Designing a minibinder for small ribosomal subunit protein bS6m

Target, bS6m from Hypocreomycetidae: MLYEMIGIVRPGKIAEVKEIALAVGQIILNGGGVVRSIANWGVYDLPNPIVRHQIQHRQGHYFVMRYDASTGVHEEIRSNMRLDPRVVRTGHVKLGDGKLSSLVKYGPVYWKNGSNV

Starting binder, 69 residues: SIMKELIRARHEINFYLMLIYTFPDENGDSDEEIYNMIYEMIESYAPELQPIIRMMYKMMKKEFEAANQ

The two are predicted to dock like this:
Amino acid sequence: MLYEMIGIVRPGKIAEVKEIALAVGQIILNGGGVVRSIANWGVYDLPNPIVRHQIQHRQGHYFVMRYDASTGVHEEIRSNMRLDPRVVRTGHVKLGDGKLSSLVKYGPVYWKNGSNV
Amino acid sequence: SIMKELIRARHEINFYLMLIYTFPDENGDSDEEIYNMIYEMIESYAPELQPIIRMMYKMMKKEFEAANQ
């Protein structure tokens, strides 16, 4: 099955985003899945501040992973992301079996960096 | 089979290279750990496959470098 995850990580250290993406990708690969793409959207203001573990977040570092995995692997990823204190929020979508039209449903969340129009 | 092993190696290399080139690190410390993971992954394959997988890694790395200029 094809899934897409949008991860929002506390900003400040690129290494933390990389570590979270690494952990997700290792769950996928260990489960016999495939990571199709990783996108780094960068740091953006949150539409509404989010309180997570008694810390208010006004910005988040957005990244996106698209991958093929079993439902069990997908659920393991969701569980892992809920437990990680560095993760502000995630969104998870099972992508349709359509082609390009399924991909356009999940456009960028925020457009601030000069290369992201 | 050999083909299945090479396909698996390709997926693993692609993921690690995506991490390195998608999240630029000014220090390079986080990249060094991932490069070590690639080397260890290659060494986990049968010795007769390792030269082919090293060549695959080299070619894929060149492709990522070109795409991220």

The site spans a target helix, from I14 to L29, and neighbouring strands carrying V34 to N40, F63 and M65. The binder meets it with its first two helices and the loop between them. Structures and binding outcomes alike are computed, and none has been measured. Each variant is compared with the template, the best design so far, and its changes carry forward only if it becomes the new template.

1. What happens to binding with F to Y at position 15 and D to A at position 25? Result: It likely goes down. F15, in the binder's first helix, lies against target L22, G25, L29, V35 and I38. Tyrosine hydrogen-bonds to Q26 and the L22 backbone but loses I38. In the loop, A25 gives up target I14, and binder S30 also loses its hydrogen bond to target K18. A hydroxyl may suit the greasy patch poorly, though either change could be responsible.

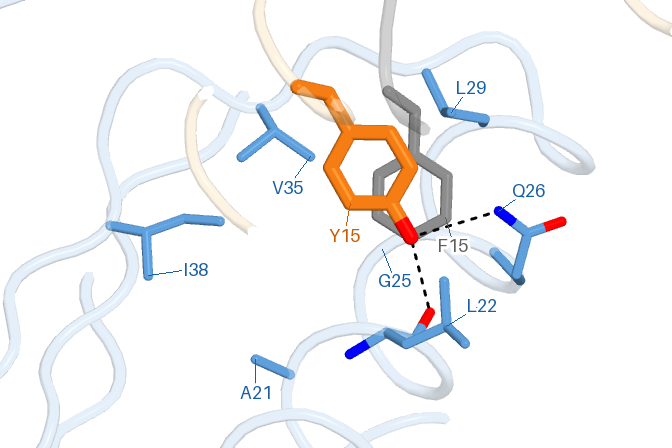
F to Y at position 15 near target L22, Q26 and I38, with the old side chain gray, the new one orange and target residues blue. These views use one predicted model apiece and draw its polar contacts as dashes; the text follows the consensus of the predictions, so the two can differ.

2. Does binding get better or worse with E to I at position 12, F to I at position 15 and M to I at position 37? Result: Much worse, most likely. The old side chains all touch target L22 or L29, but the variant cannot be placed on the target with confidence. Short, branched isoleucine may fail to fill the space left by the F15 ring, although no change can be singled out.

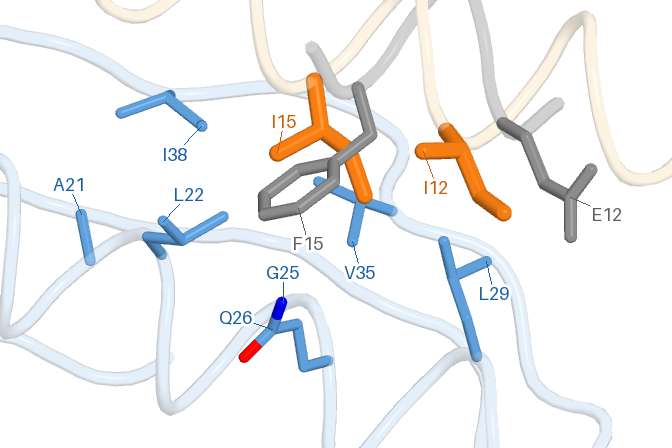
F to I at position 15 and E to I at position 12, near target L22, L29 and V35.

3. Suppose D to T at position 25 and S to N at position 30 are introduced. How does binding respond? Result: Probably little change at all. T25 only grazes target I14, and N30, in the second helix, lacks serine's hydrogen bond to target K18. Binder R10 gains a contact with target Y110. Neither lost interaction appears essential.

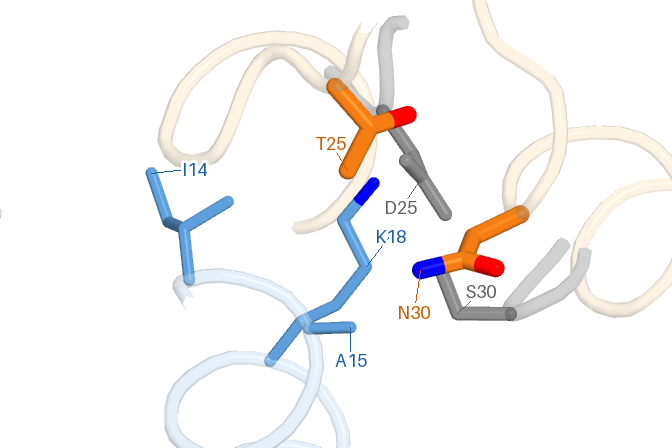
S to N at position 30 and D to T at position 25, near target I14, A15 and K18.

4. What happens to binding with M to I at position 37? Result: It likely goes up, and this becomes the template. Both side chains reach from the second helix to target L22, while binder F23 loses touch with target A21, so the contacts offer no clear explanation. Isoleucine is less flexible than methionine and may pay less to settle against the leucine.

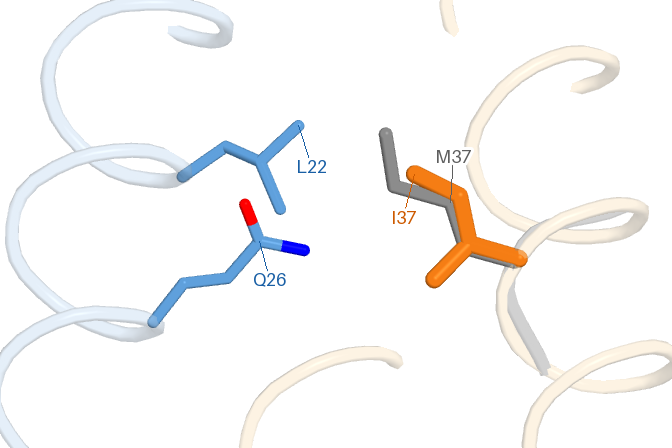
M to I at position 37 near target L22 and Q26, with the old binder laid onto the new pose.

5. Is binding better or worse with E to K at position 33 and M to E at position 55? Result: Better, most likely, and both changes join the template. E33, in the second helix, puts a negative charge near target E19. Lysine removes that pairing of like charges, though it only brushes E19 and L22. Position 55, in the third helix, has no lasting target contact either way. Relief of repulsion is plausible, but the changes are not separated.

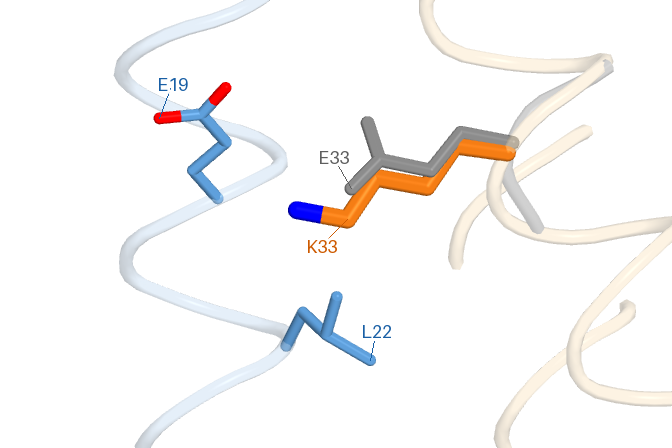
E to K at position 33, near target E19 and L22.

6. Suppose the binder takes S to E at position 30 and I to M at position 37. What follows for binding? Result: It would probably weaken. S30 touches target A15 and hydrogen-bonds to K18. Glutamate keeps A15, loses K18 and brings its charge close to target E19. M37 still reaches target L22 but undoes the gain from variant 4, so repulsion and the reversal may both contribute.

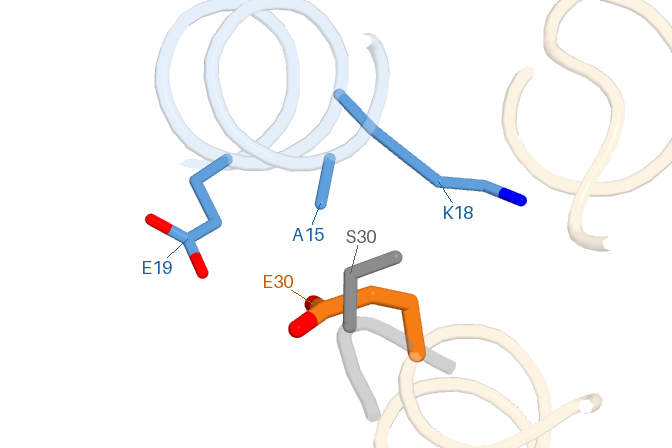
S to E at position 30, near target A15, K18 and E19.

7. What happens to binding with R to Y at position 10, E to Q at position 12 and M to I at position 59? Result: It likely goes up, and all three enter the template. Q12, in the first helix, rests on target L29 just as glutamate does. Positions 10 and 59 make no persistent target contact before or after. The contacts leave this gain unexplained.

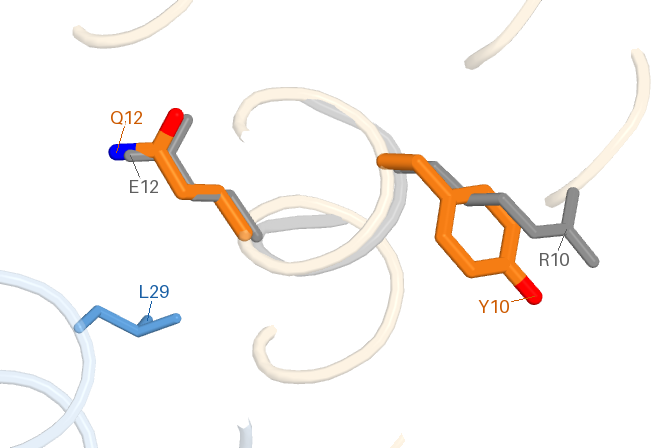
E to Q at position 12 and R to Y at position 10, with target L29.

8. Does binding get worse or better with F to P at position 15, I to V at position 34 and I to V at position 37? Result: Far worse, most likely. P15 keeps target V35 and I38 but loses L22, G25 and L29. V34 no longer rests on target K18, while V37 touches L22 and Q26. Binder M18 and T22 also lose some of their hold on the target strand. Proline lacks a backbone NH and may distort the first helix, though the smaller valines could add to the loss.

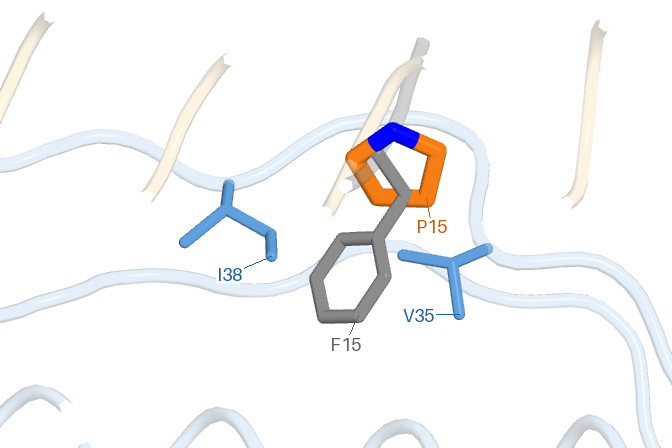
F to P at position 15 near target V35 and I38, with the old binder laid onto the new pose.

9. Suppose we make N to M at position 14, K to M at position 33 and I to Y at position 37. What would binding do? Result: It would probably weaken. M14 loses a faint contact with target V35. M33 lies against target E19 and L22, and Y37 reaches Q26 as well as L22. Added contact need not help: methionine offers E19 no complementary charge, and tyrosine may be too bulky here, but neither idea is tested alone.

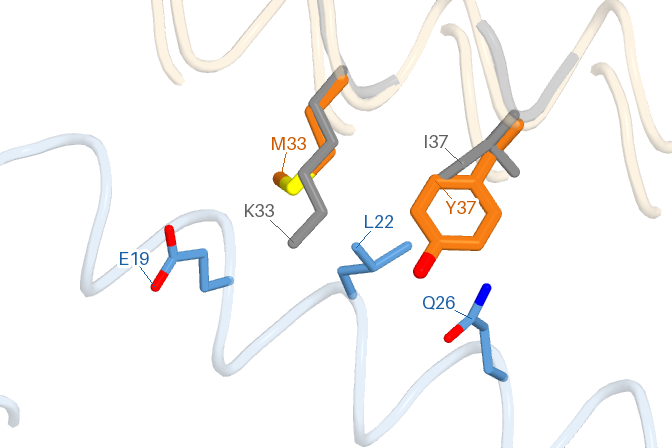
I to Y at position 37 and K to M at position 33 near target E19, L22 and Q26, with the old binder laid onto the new pose.

10. What happens to binding with E to D at position 5 and N to H at position 68? Result: It likely stays put. These positions lie near the binder's two ends, and neither holds a contact with the target before or after.

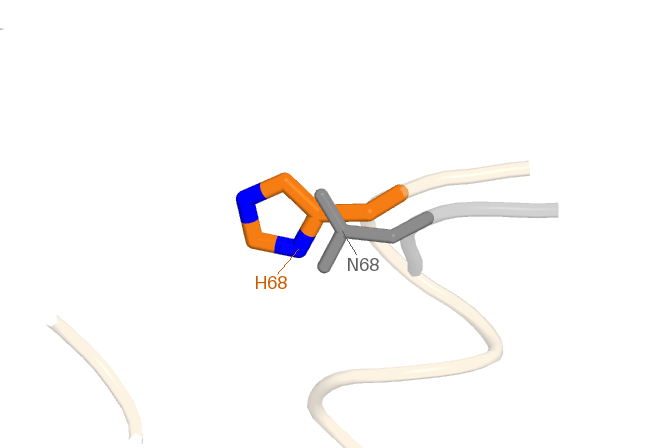
N to H at position 68, with no target residue close enough to draw.

11. Is binding better or worse with Y to W at position 16? Result: Much worse, most likely. Y16, in the first helix, sits against target L22, whereas tryptophan merely skims L22 and Q26. The larger ring system apparently cannot take up the same fit, so being aromatic is not enough.

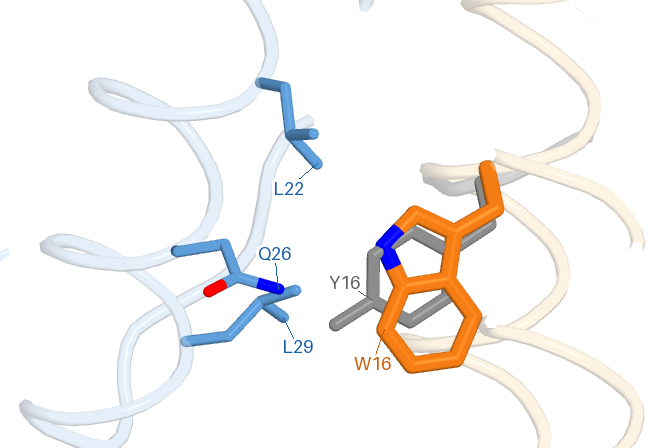
Y to W at position 16, near target L22, Q26 and L29.

12. Suppose F to Y at position 15 is paired with K to D at position 33. How would binding fare? Result: It would probably weaken greatly. Y15 keeps phenylalanine's neighbours and hydrogen-bonds to the backbone of target A21, L22 and G25, while binder M18 loses target I38. D33 drops lysine's light contact with target E19 and L22. A crowded hydroxyl and the charge reversal are both possible causes.

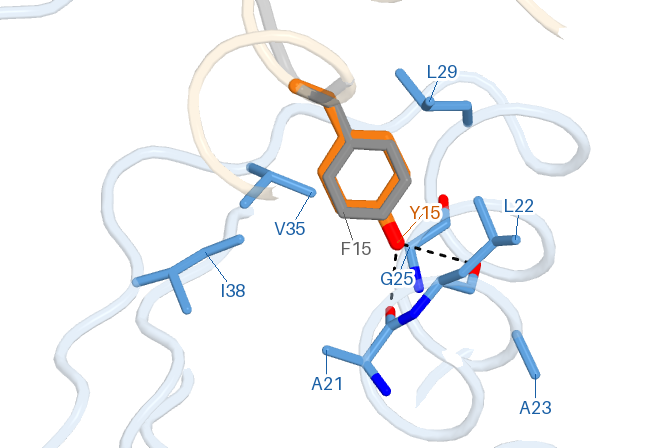
F to Y at position 15 near target A21, L22 and G25, with the old binder laid onto the new pose.

13. What happens to binding with Q to E at position 12? Result: It likely stays put. Either side chain lies on target L29, presumably through the carbon stem they share. This reversal suggests that the gain in variant 7 owes more to Y10, I59 or both.

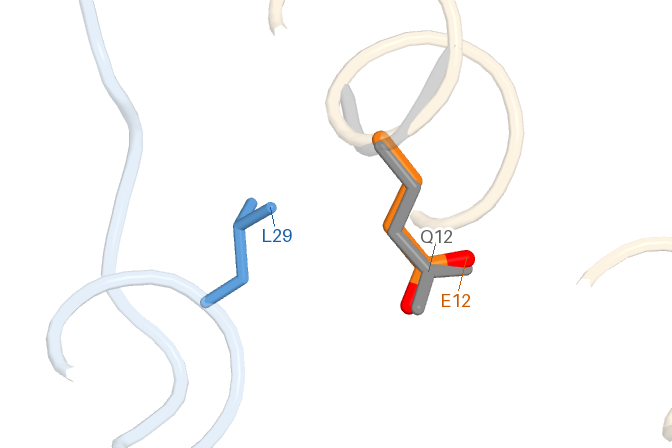
Q to E at position 12, beside target L29.

14. Does binding get better or worse with F to A at position 23, P to D at position 24 and D to G at position 25? Result: Worse, most likely. F23 reaches from the binder's loop in among target I14, V17, K18, A21, I38, N40 and F63, and alanine retains only I14. D24 and G25 lose touch with the target. Binder L19 and I20 gain backbone hydrogen bonds to target K18, apparently too little to compensate. Emptying the hydrophobic pocket is the likeliest cause, though a looser loop may matter too.

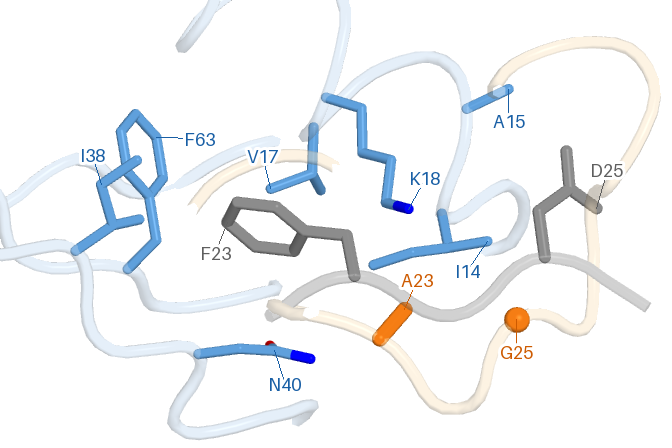
F to A at position 23 and D to G at position 25, near target I14, V17, K18, I38 and F63.

15. Suppose F to M at position 15 is introduced. What would happen to binding? Result: Probably little change at all. Methionine keeps target G25, L29 and V35 while giving up L22 and I38. A long, flexible, nonpolar side chain seems able to stand in for the ring.

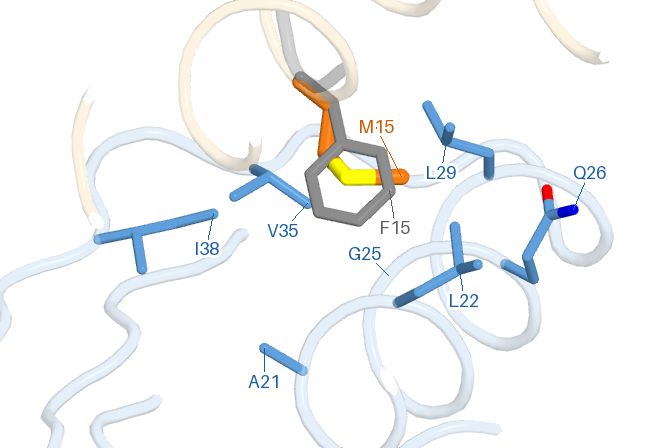
F to M at position 15, near target L22, G25, L29, V35 and I38.

16. What happens to binding with Q to E at position 12, Y to D at position 16 and K to E at position 33? Result: It likely falls sharply. E12 and D16 make only glancing contact with target L29 and L22, respectively, and E33 again sits near the like charge of target E19. Since E12 alone is tolerated, the lost ring and the renewed repulsion are the stronger suspects.

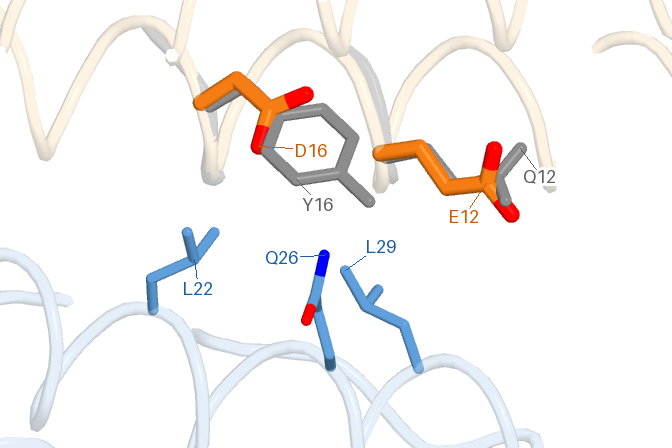
Y to D at position 16 and Q to E at position 12, near target L22, Q26 and L29.

17. Is binding worse or better with P to E at position 24? Result: Most likely neither. Both residues only brush target I14 from the loop. The backbone hydrogen bond between binder T22 and target N40 disappears without evident cost.

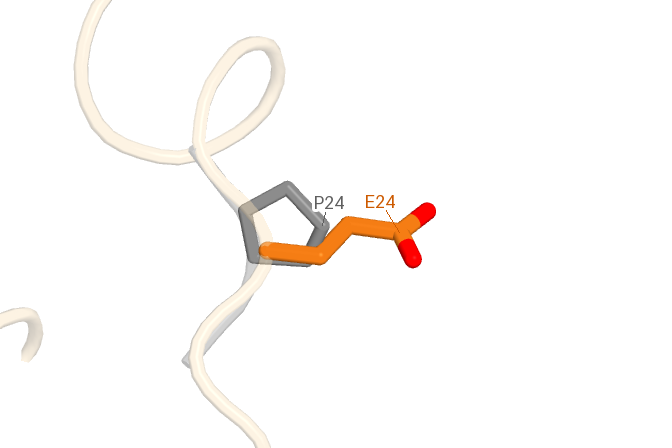
P to E at position 24, with no target residue close enough to draw.

18. Suppose F to Y at position 15 is made on its own. What would binding do? Result: It would probably weaken greatly. Tyrosine keeps the ring's contacts and again hydrogen-bonds to the backbone of target A21, L22 and G25, while binder F23 loses A21. Here the added hydroxyl is the only chemical difference. Burying it against a helix whose backbone is already hydrogen-bonded plausibly costs more than the new bonds repay.

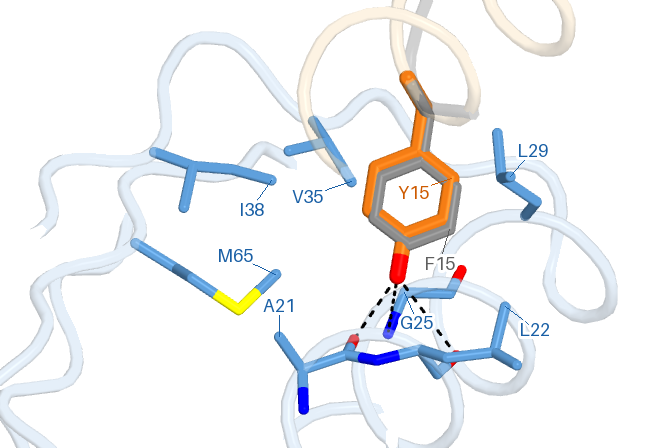
F to Y at position 15, near target A21, L22, G25, V35 and I38.

19. What happens to binding with L to F at position 17? Result: It likely stays put. Although this position lies in the first helix among interface residues, neither side chain makes sustained contact with the target.

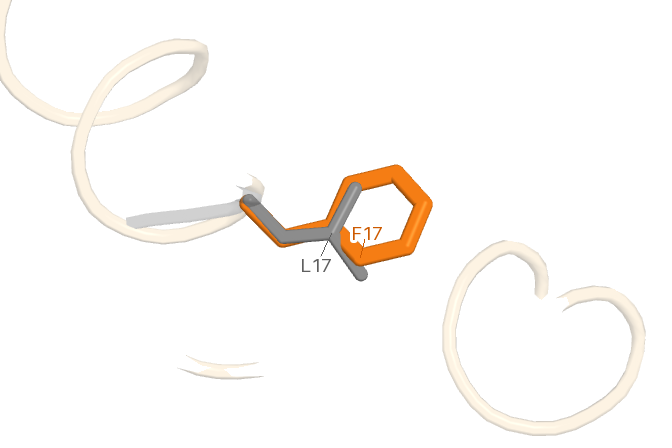
L to F at position 17, with no target residue close enough to draw.

The best design is variant 7, predicted to bind far better than the start and with a confidently modelled interface. It carries Y10, Q12, K33, I37, E55 and I59.

Final binder: SIMKELIRAYHQINFYLMLIYTFPDENGDSDEKIYNIIYEMIESYAPELQPIIREMYKIMKKEFEAANQ

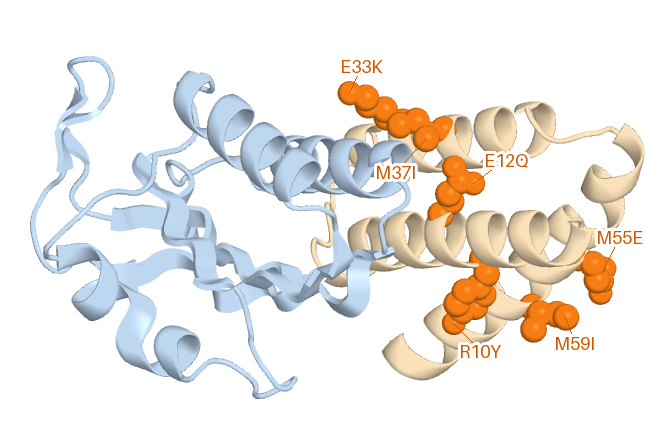
The final complex, with the target pale blue, the binder pale orange and side chains that differ from the start as orange spheres.

For this target, the predictions favor a largely hydrophobic interface. Binder position 15 wants phenylalanine or methionine against target G25, L29 and V35, and position 23 appears to want a large nonpolar group in the pocket around target V17, I38 and F63. Target L22 is best served, among the residues tried, by binder Y16 and I37. Binder M18, L19 and T22 cover the strand around target I38, and binder D31 forms a salt bridge with target K18, but these are never varied. Binder positions 12, 17 and 24 tolerate the single changes tried.

The predictions argue against tyrosine at position 15 and tryptophan at position 16. On the evidence of combined changes, they also disfavor proline or isoleucine at position 15, aspartate at position 16, and acidic side chains at positions 30 and 33 near target E19, where the preferred design has serine and lysine.